Nanobody designs against a Bordetella bronchiseptica nucleotidyltransferase domain-containing protein

Target sequence: MRHLDRVIEWLLVALDLADVTGVWLYGSYVRGAPDARDVDVMVRFKDGRADHAVKLRRRIEAEFEREFALPLHAIFLSEKEFREEATRVFVVLREAQRIK

Starting nanobody, numbered sequentially along the chain: QVQLVESGGGLVQAGDSLRLSCAASGLVSSITIMGWFRQAPGREREFVASIVWRTGKTYGTDSVKGRFAISRDNAKNTMYLQMNSLKPEDTAVYYCAAFRLDSEGDPTIYWGQGTQVTVSS

Predicted structure:
């Protein structure tokens, strides 16, 4: 199993929550860059769940780094923020892989 | 469902201007943002400029600020990139991109095939 496949599997388990409505990997790691130093993920979550999203982000960032010895940099956007920050979504997700 | 065709690339001298065009066809009514990216050999594709389709609001990366201008013609579903004061470091394949959100809020990005811009010193 490739390292990327293990990362995807771990993230899918960690983010298997009803409040999480989409997950995308992006950045140099998902592109296979040999000098990638972190993993980048964008998570979309249900409106009105900001407190839960903050706790989840902190937990998965800590647990991911412990598991893989690489930082996870996570951007959490509510469904409303995803629409309102469409330019940011466009730029960030230009070569993203959706996993959920 | 959205097709993008770039044109206007070519070989020019440093200091010259070029105008790139990107014509969109298909399900164009759902496009939220259009933009330009570029990729130089051995480098990752980088953001250049974007325009919010409905409002015309623009954004551009710092390295091209003041030299490149993005614009649109809604009647022709066409986006333009006016590139002035070109430098050899602007040499790249330039890609048109269109961004849409579907009814469930899911993003899709459509890409053109690219147009080469080469700026000789």
């Amino acid at each position: 199993m490739r390292h990327l496949d293990r990362v995807i599997e771990w993230l899918l388990v960690a983010l298997d929550l009803a409040d999480v409505t989409g997950v995308w990997l992006y950045g140099s790691y998902v592109r296979g860059a040999p000098d990638a130093r972190d993993v980048d993920v964008m998570v979309r979550f249900k409106d009105g769940r900001a407190d839960h999203a903050v706790k989840l982000r902190r937990r998965i960032e800590a647990e991911f780094e412990r598991e893989f010895a690489l930082p996870l940099h996570a951007i959490f956007l509510s469904e409303k923020e995803f629409r309102e920050e469409a330019t940011r979504v466009f730029v960030v997700l230009r070569e993203a892989q959706r996993i959920k | 469902q959205v097709q993008l065709v770039e044109s206007g690339g070519g070989l020019v001298q440093a200091g010259d201007s070029l105008r790139l065009s990107c014509a969109a066809s298909g399900l164009v009514s759902s496009i939220t943002i259009m933009g330009w990216f570029r990729q130089a050999p051995g480098r990752e594709r980088e953001f250049v400029a974007s325009i919010v389709w409905r409002t015309g609001k623009t954004y551009g990366t710092d390295s091209v600020k003041g030299r490149f201008a993005i614009s649109r013609d809604n009647a022709k579903n066409t986006m333009y990139l006016q590139m002035n004061s070109l430098k050899p470091e602007d040499t790249a394949v330039y890609y048109c991109a269109a961004f849409r959100l579907d009814s469930e809020g899911d993003p899709t990005i459509y890409w053109g095939q690219g147009t080469q811009v080469t700026v000789s010193s």

All structures and binding effects here are computed rather than measured, and they could be mistaken.

With G105->P in the starting nanobody, which is the first template, predicted binding goes down sharply. G105, in the binder's CDR3, makes a backbone hydrogen bond to target R44, and the proline design has no reliable pose. Proline lacks an amide hydrogen and restricts the backbone, so it may prevent the loop shape that this bond needs.

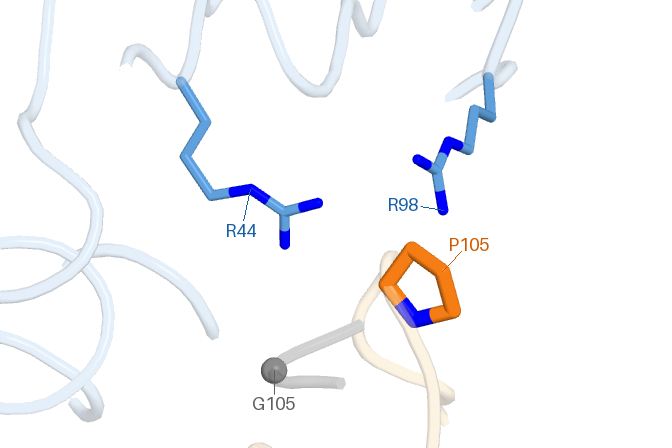
G105->P laid onto the earlier design's pose near target R44 and R98, with the old side chain gray, the new one orange and target residues blue. Only one of the repeated predictions is pictured each time, with dashes for its possible hydrogen bonds; only those that persist from model to model count as bonds in the text.

G35->P leaves the modelled hold on the target looser than the template's. Binder G35, in CDR1, only grazes target F90. With proline there, the model cannot place this binder with confidence, so there are no new contacts to explain the loss. The starting sequence remains the template.

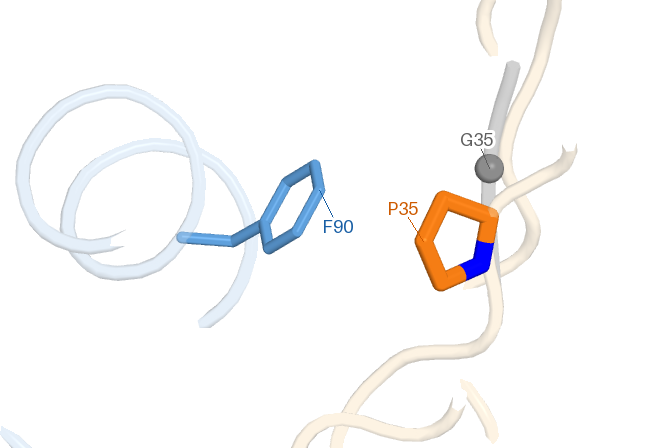
G35->P beside target F90.

The I33->V + F99->L design gains predicted strength over the template. In CDR1, I33 lies against target A86, T87 and F90, and valine keeps A86 and F90. In CDR3, F99 lies against target A86, V89 and F90, and leucine keeps V89 and F90. Elsewhere, binder F47 now meets target T87, and binder S50 forms a hydrogen bond to it. Smaller side chains that are still hydrophobic may let the binder settle differently on this helix, though neither change can be credited separately. Both are carried forward in the new template.

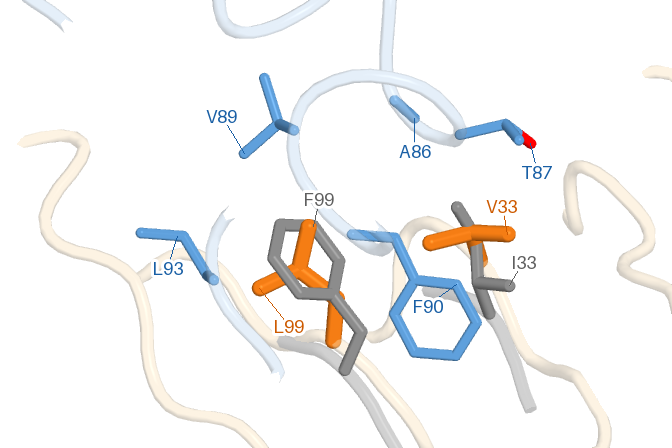
I33->V + F99->L with target A86, T87, V89, F90 and L93.

In the presence of S50->Y, predicted binding is greatly diminished. S50, in CDR2, hydrogen-bonds to target T87 and touches F90. Tyrosine touches both but makes no such bond. Binder L99 picks up target A86, while binder F47 and Y59 lose T87. The large ring probably crowds its neighbors away from the threonine, on top of costing the hydrogen bond.

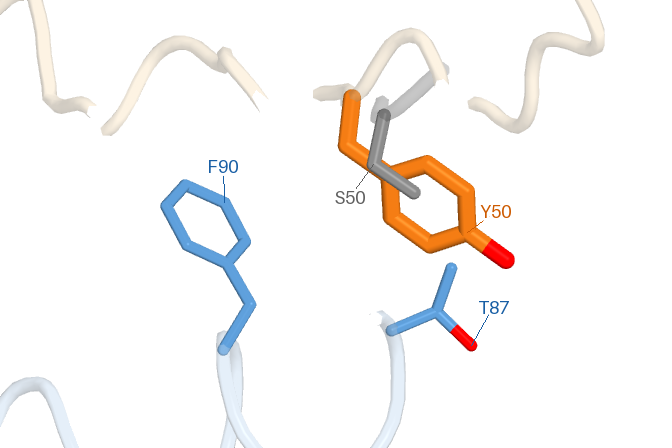
S50->Y with target T87 and F90.

The D106->S + P107->V design is expected to bind much less strongly. In the template's CDR3, D106 forms salt bridges with target R44 and R98, and P107 rests on target W24, F82 and L93. Serine makes no lasting contact, and valine keeps only F82. Binder F47 also loses target T87, and binder L99 loses V89. A charge pairing and a hydrophobic fit disappear together, so either could account for the drop.

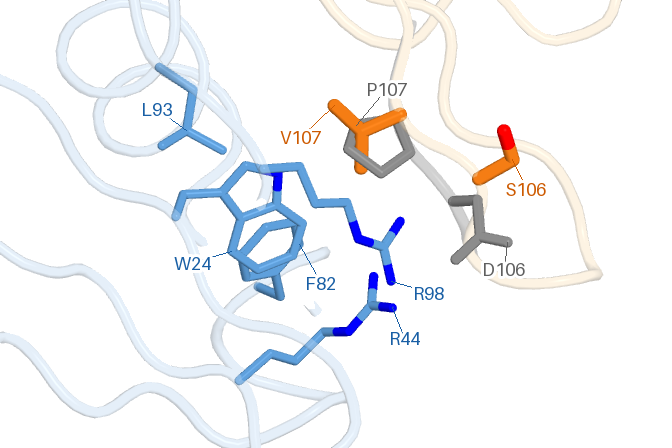
D106->S + P107->V with target W24, R44, F82, L93 and R98.

Make G35->D in the template, and computed binding falls steeply. The glycine's faint contact with target F90 gives way to a complex with no dependable pose. A plausible reason is that a carboxylate next to a phenyl ring must shed water without finding a charged partner.

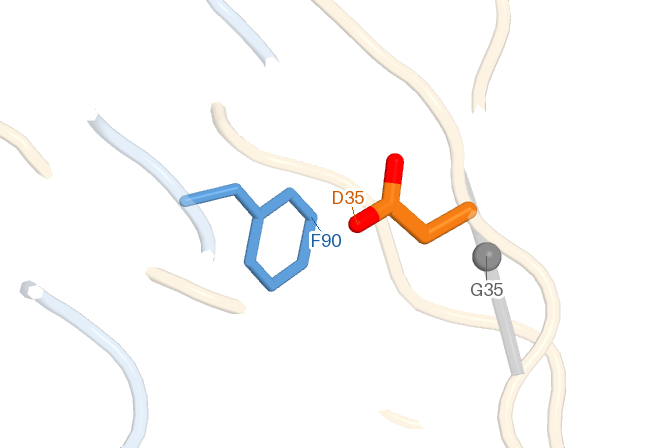
G35->D beside target F90.

D106->Y leaves the predicted hold far looser. Tyrosine lies against target R98, but the salt bridges to R44 and R98 are gone, and a new contact between binder I109 and target R94 does not compensate. Since D106 is changed alone here, the result suggests that the arginines favor a negative charge over an aromatic ring.

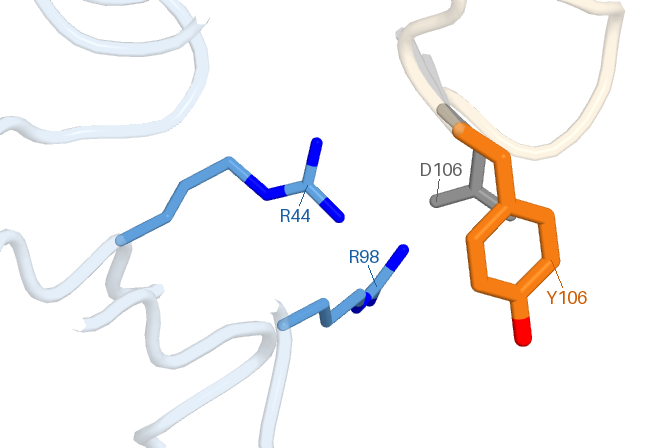
D106->Y with target R44 and R98.

The modelled interaction of the S50->L + Y59->W design loses a great deal of strength against the template. Leucine touches target T87 and F90 but cannot supply the serine's hydrogen bond. Y59, also in CDR2, rests on T87, whereas tryptophan finds no stable contact. Binder F47 loses T87 too. The shares of the two changes are unknown, but added bulk again seems to disturb the group around this threonine.

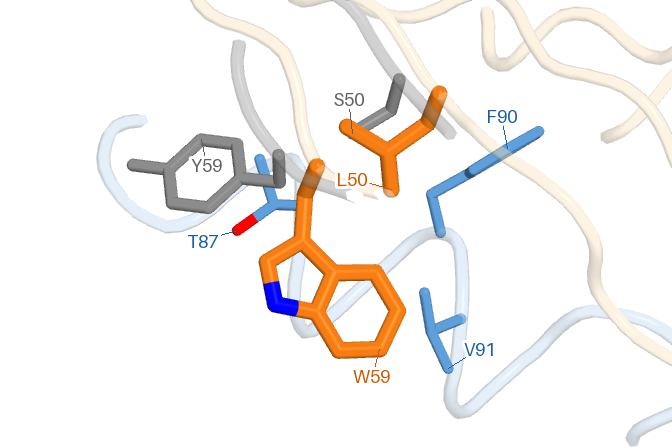
S50->L + Y59->W with target T87, F90 and V91.

With L99->Q + G105->P, binding appears much diminished in the prediction. The template has L99 on target V89 and F90 and the G105 backbone bonded to target R44, while this design has no trustworthy pose. Glutamine brings a polar amide to a hydrophobic patch, but G105->P alone was already very costly in the starting sequence, so little can be inferred about the glutamine.

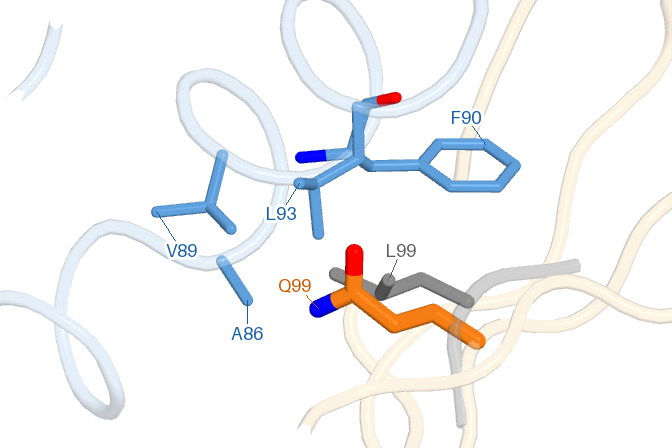
L99->Q with target A86, V89, F90 and L93.

The G35->M + L99->V design is predicted to bind far less strongly. The model finds no convincing placement, so the fate of the binder's contacts with target V89 and F90 is unclear. Methionine may be too long for the space beside F90, and valine may be too short to reach where leucine does. These possibilities cannot be separated here.

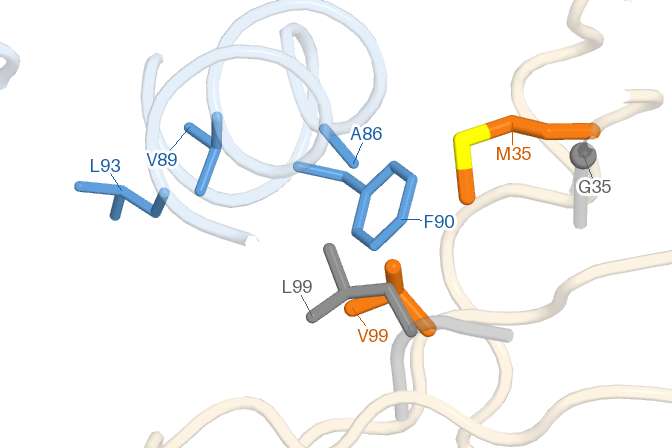
G35->M + L99->V with target A86, V89, F90 and L93.

If L101->G + G105->F go into CDR3, expected binding drops a long way. L101 lies along target R83, and glycine has no side chain to take its place. F105 loses the backbone hydrogen bond to target R44 and makes no persistent contact of its own. Binder D106 loses its salt bridge to R44 as well, which suggests that the pair of changes shifts this stretch of the loop.

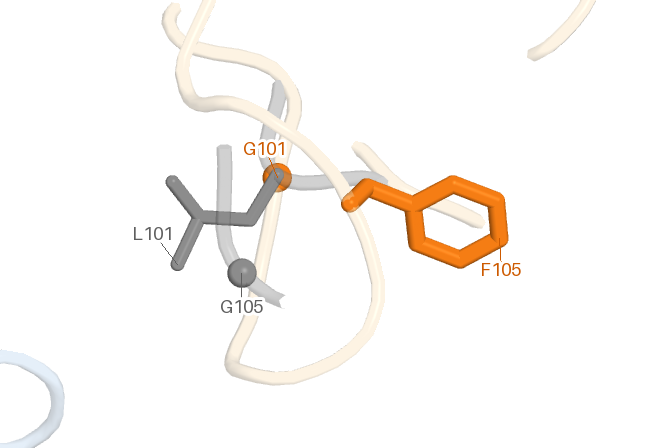
L101->G + G105->F, with the old binder laid onto the new pose and no target residue near enough to draw.

S50->F leaves the computed hold looser than the template's. Phenylalanine touches target T87, F90 and V91, and binder I109 gains target R94. However, the hydrogen bond to T87 goes, binder F47 loses target T87 and V91, and binder E44 loses its salt bridge to target R31. As with tyrosine, the ring appears to make its contacts at the expense of F47. The contacts do not clearly explain why this loss is milder.

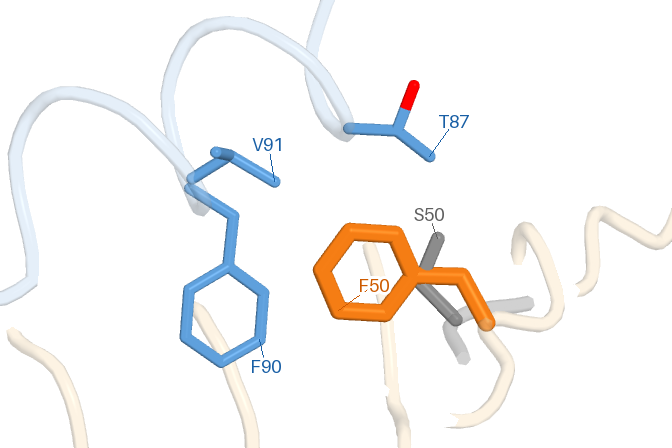
S50->F with target T87, F90 and V91.

The V33->W design keeps roughly the predicted strength of the template. Tryptophan retains the valine's contacts with target A86 and F90, and it both touches and hydrogen-bonds to T87. The backbone of binder R45 bonds to target R94, binder L101 reaches F82, and binder W111 reaches F90. Against this, binder E44 loses target R31, and binder F47 loses T87 and V91. Gains and losses seem to cancel, and the template keeps V33.

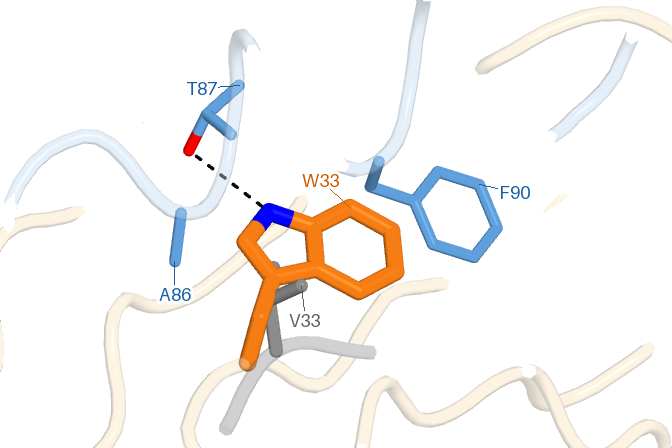
V33->W with target A86, T87 and F90.

In the presence of Y59->N + L99->E, modelled binding is strongly diminished. Asparagine still touches target T87, as the tyrosine does, though binder F47 loses that contact. Glutamate keeps target F90 but gives up V89. Placing a charge against these nonpolar side chains is a likely cost, although the smaller residue at binder position 59 may contribute.

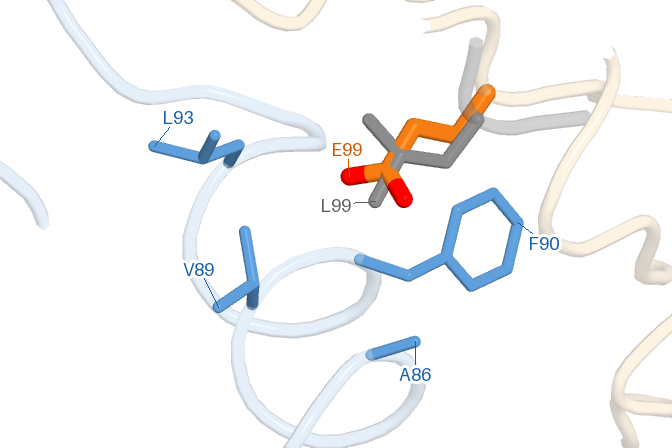
L99->E with target A86, V89, F90 and L93.

The L99->N design is likely, by the prediction, to bind much less strongly. Asparagine holds on to target F90 but not V89. Binder F47 loses target T87, and binder I109 loses L93. Asparagine is close to leucine in size and branching, so this single change points to hydrophobic character as a requirement at position 99.

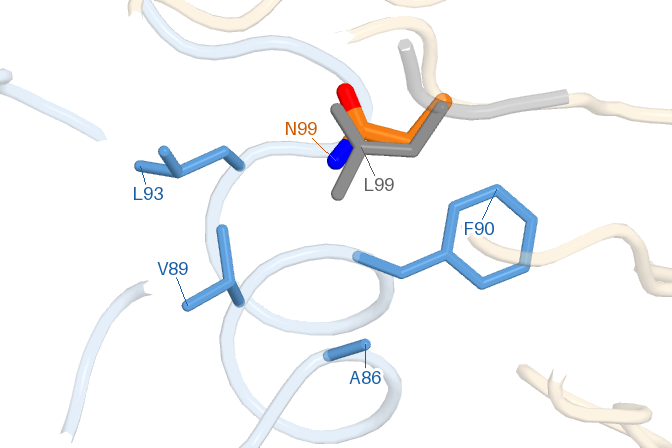
L99->N with target A86, V89, F90 and L93.

Put V33->A + P107->Q into the template, and predicted binding goes down markedly. V33 covers target A86 and F90, and P107 sits against target W24, F82 and L93, but the new design cannot be placed reliably. Alanine offers less nonpolar surface, and glutamine trades a rigid ring for a flexible polar chain. Either might be responsible.

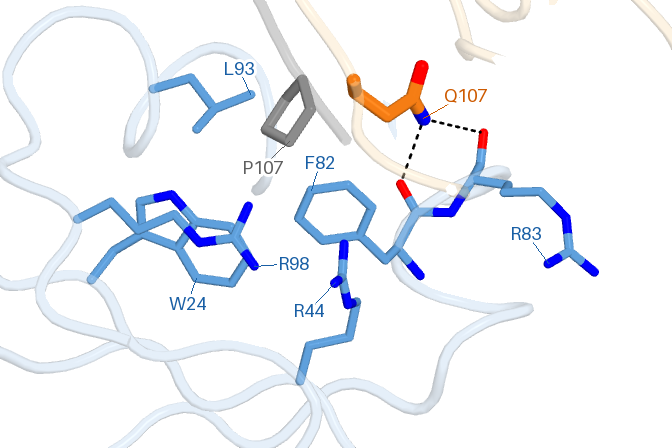
P107->Q with target W24, R44, F82, R83, L93 and R98.

L99->F + D106->L leaves the expected hold much looser, and the pose becomes uncertain. Phenylalanine restores the starting residue opposite target V89 and F90, while leucine removes the charge that pairs with target R44 and R98. The starting nanobody has a defined pose with F99, and D106->Y is very costly alone, so the missing aspartate is the likelier cause, though this design does not isolate it.

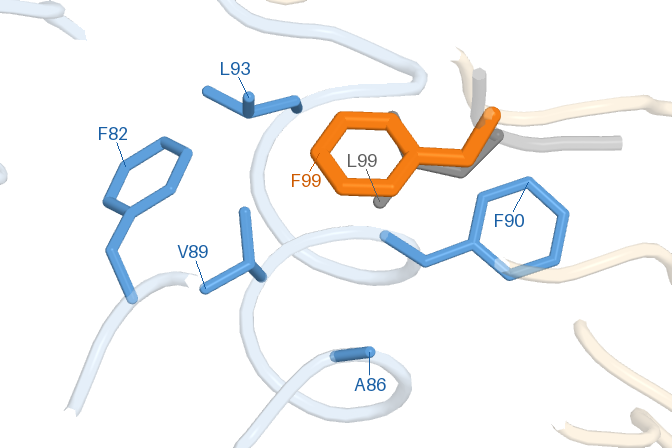
L99->F with target F82, A86, V89, F90 and L93.

The S50->D + P107->L design loses much of the template's computed strength. No credible pose remains to show what becomes of the serine's bond to target T87 or the proline's fit against target W24, F82 and L93. Aspartate would bring a charge close to target F90, and leucine, though hydrophobic, would not brace the loop as proline does. Both are possible reasons.

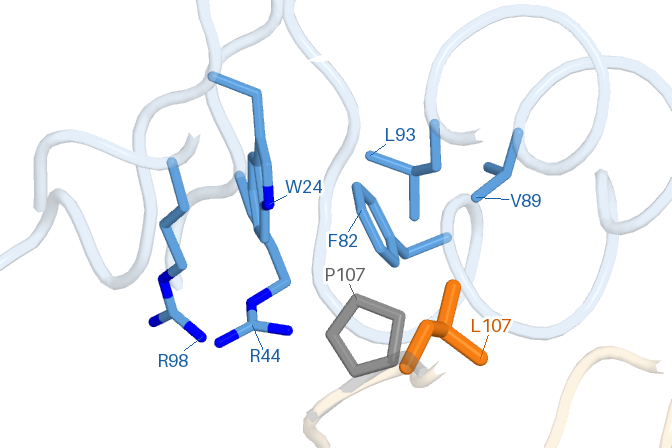
P107->L with target W24, R44, F82, V89, L93 and R98.

With G35->P made on the template carrying V33 and L99, predicted binding appears enhanced. Proline packs against target F90, which glycine only grazes. Binder V33 gains target T87, binder L99 gains L93, and R54 in CDR2 forms a salt bridge with target E84. In exchange, binder E44 loses target R31, binder F47 loses V91, and binder S50 loses F90. The same change lowers predicted binding in the starting sequence, and the two backgrounds differ only by I33->V + F99->L. One or both of those smaller residues may leave the room that proline needs beside F90. G35->P is kept.

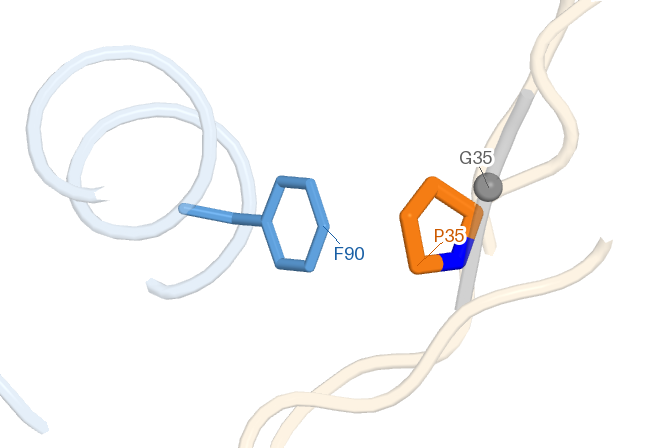
G35->P beside target F90.

The best design overall is therefore I33->V + G35->P + F99->L. It has a confidently modelled interface and is predicted to bind far better than the starting nanobody.

Final sequence: QVQLVESGGGLVQAGDSLRLSCAASGLVSSITVMPWFRQAPGREREFVASIVWRTGKTYGTDSVKGRFAISRDNAKNTMYLQMNSLKPEDTAVYYCAALRLDSEGDPTIYWGQGTQVTVSS

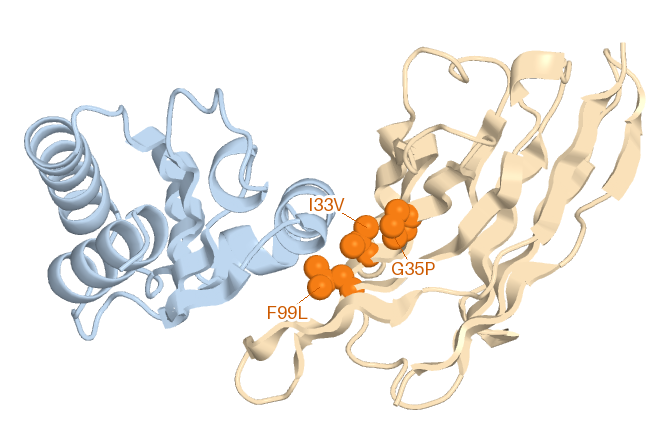
The whole final complex, with the target pale blue, the binder pale orange and side chains that differ from the start shown as orange spheres.

The predictions favor a binder that wraps target F90 and its helical neighbors A86, V89 and L93 in closely fitted hydrophobic side chains. Binder V33, P35, F37, A97, L99, I109 and W111 all meet F90. Leucine suits position 99, and every design with a polar or charged residue there fares poorly. Position 33 tolerates tryptophan without a net gain. Proline at 35 helps only in the background with V33 and L99, and designs with aspartate or methionine there do badly, so these positions are best chosen together.

At target T87, the predictions favor a small hydrogen-bonding residue, binder S50, with F47 and Y59 free to pack alongside. Bulk at position 50 is to be avoided, even when it adds contacts of its own. Nearby, binder R54 offers a positive charge to target E84.

In CDR3, the models favor glycine at 105 for the backbone bond to target R44 and aspartate at 106, which pairs with target R98 in the final design. They also support keeping P107 against target W24, F82 and L93, and L101 against F82 and R83, although these two are only ever changed along with other residues. Removing the charge at 106 or putting proline at 105 is predicted to cost a great deal.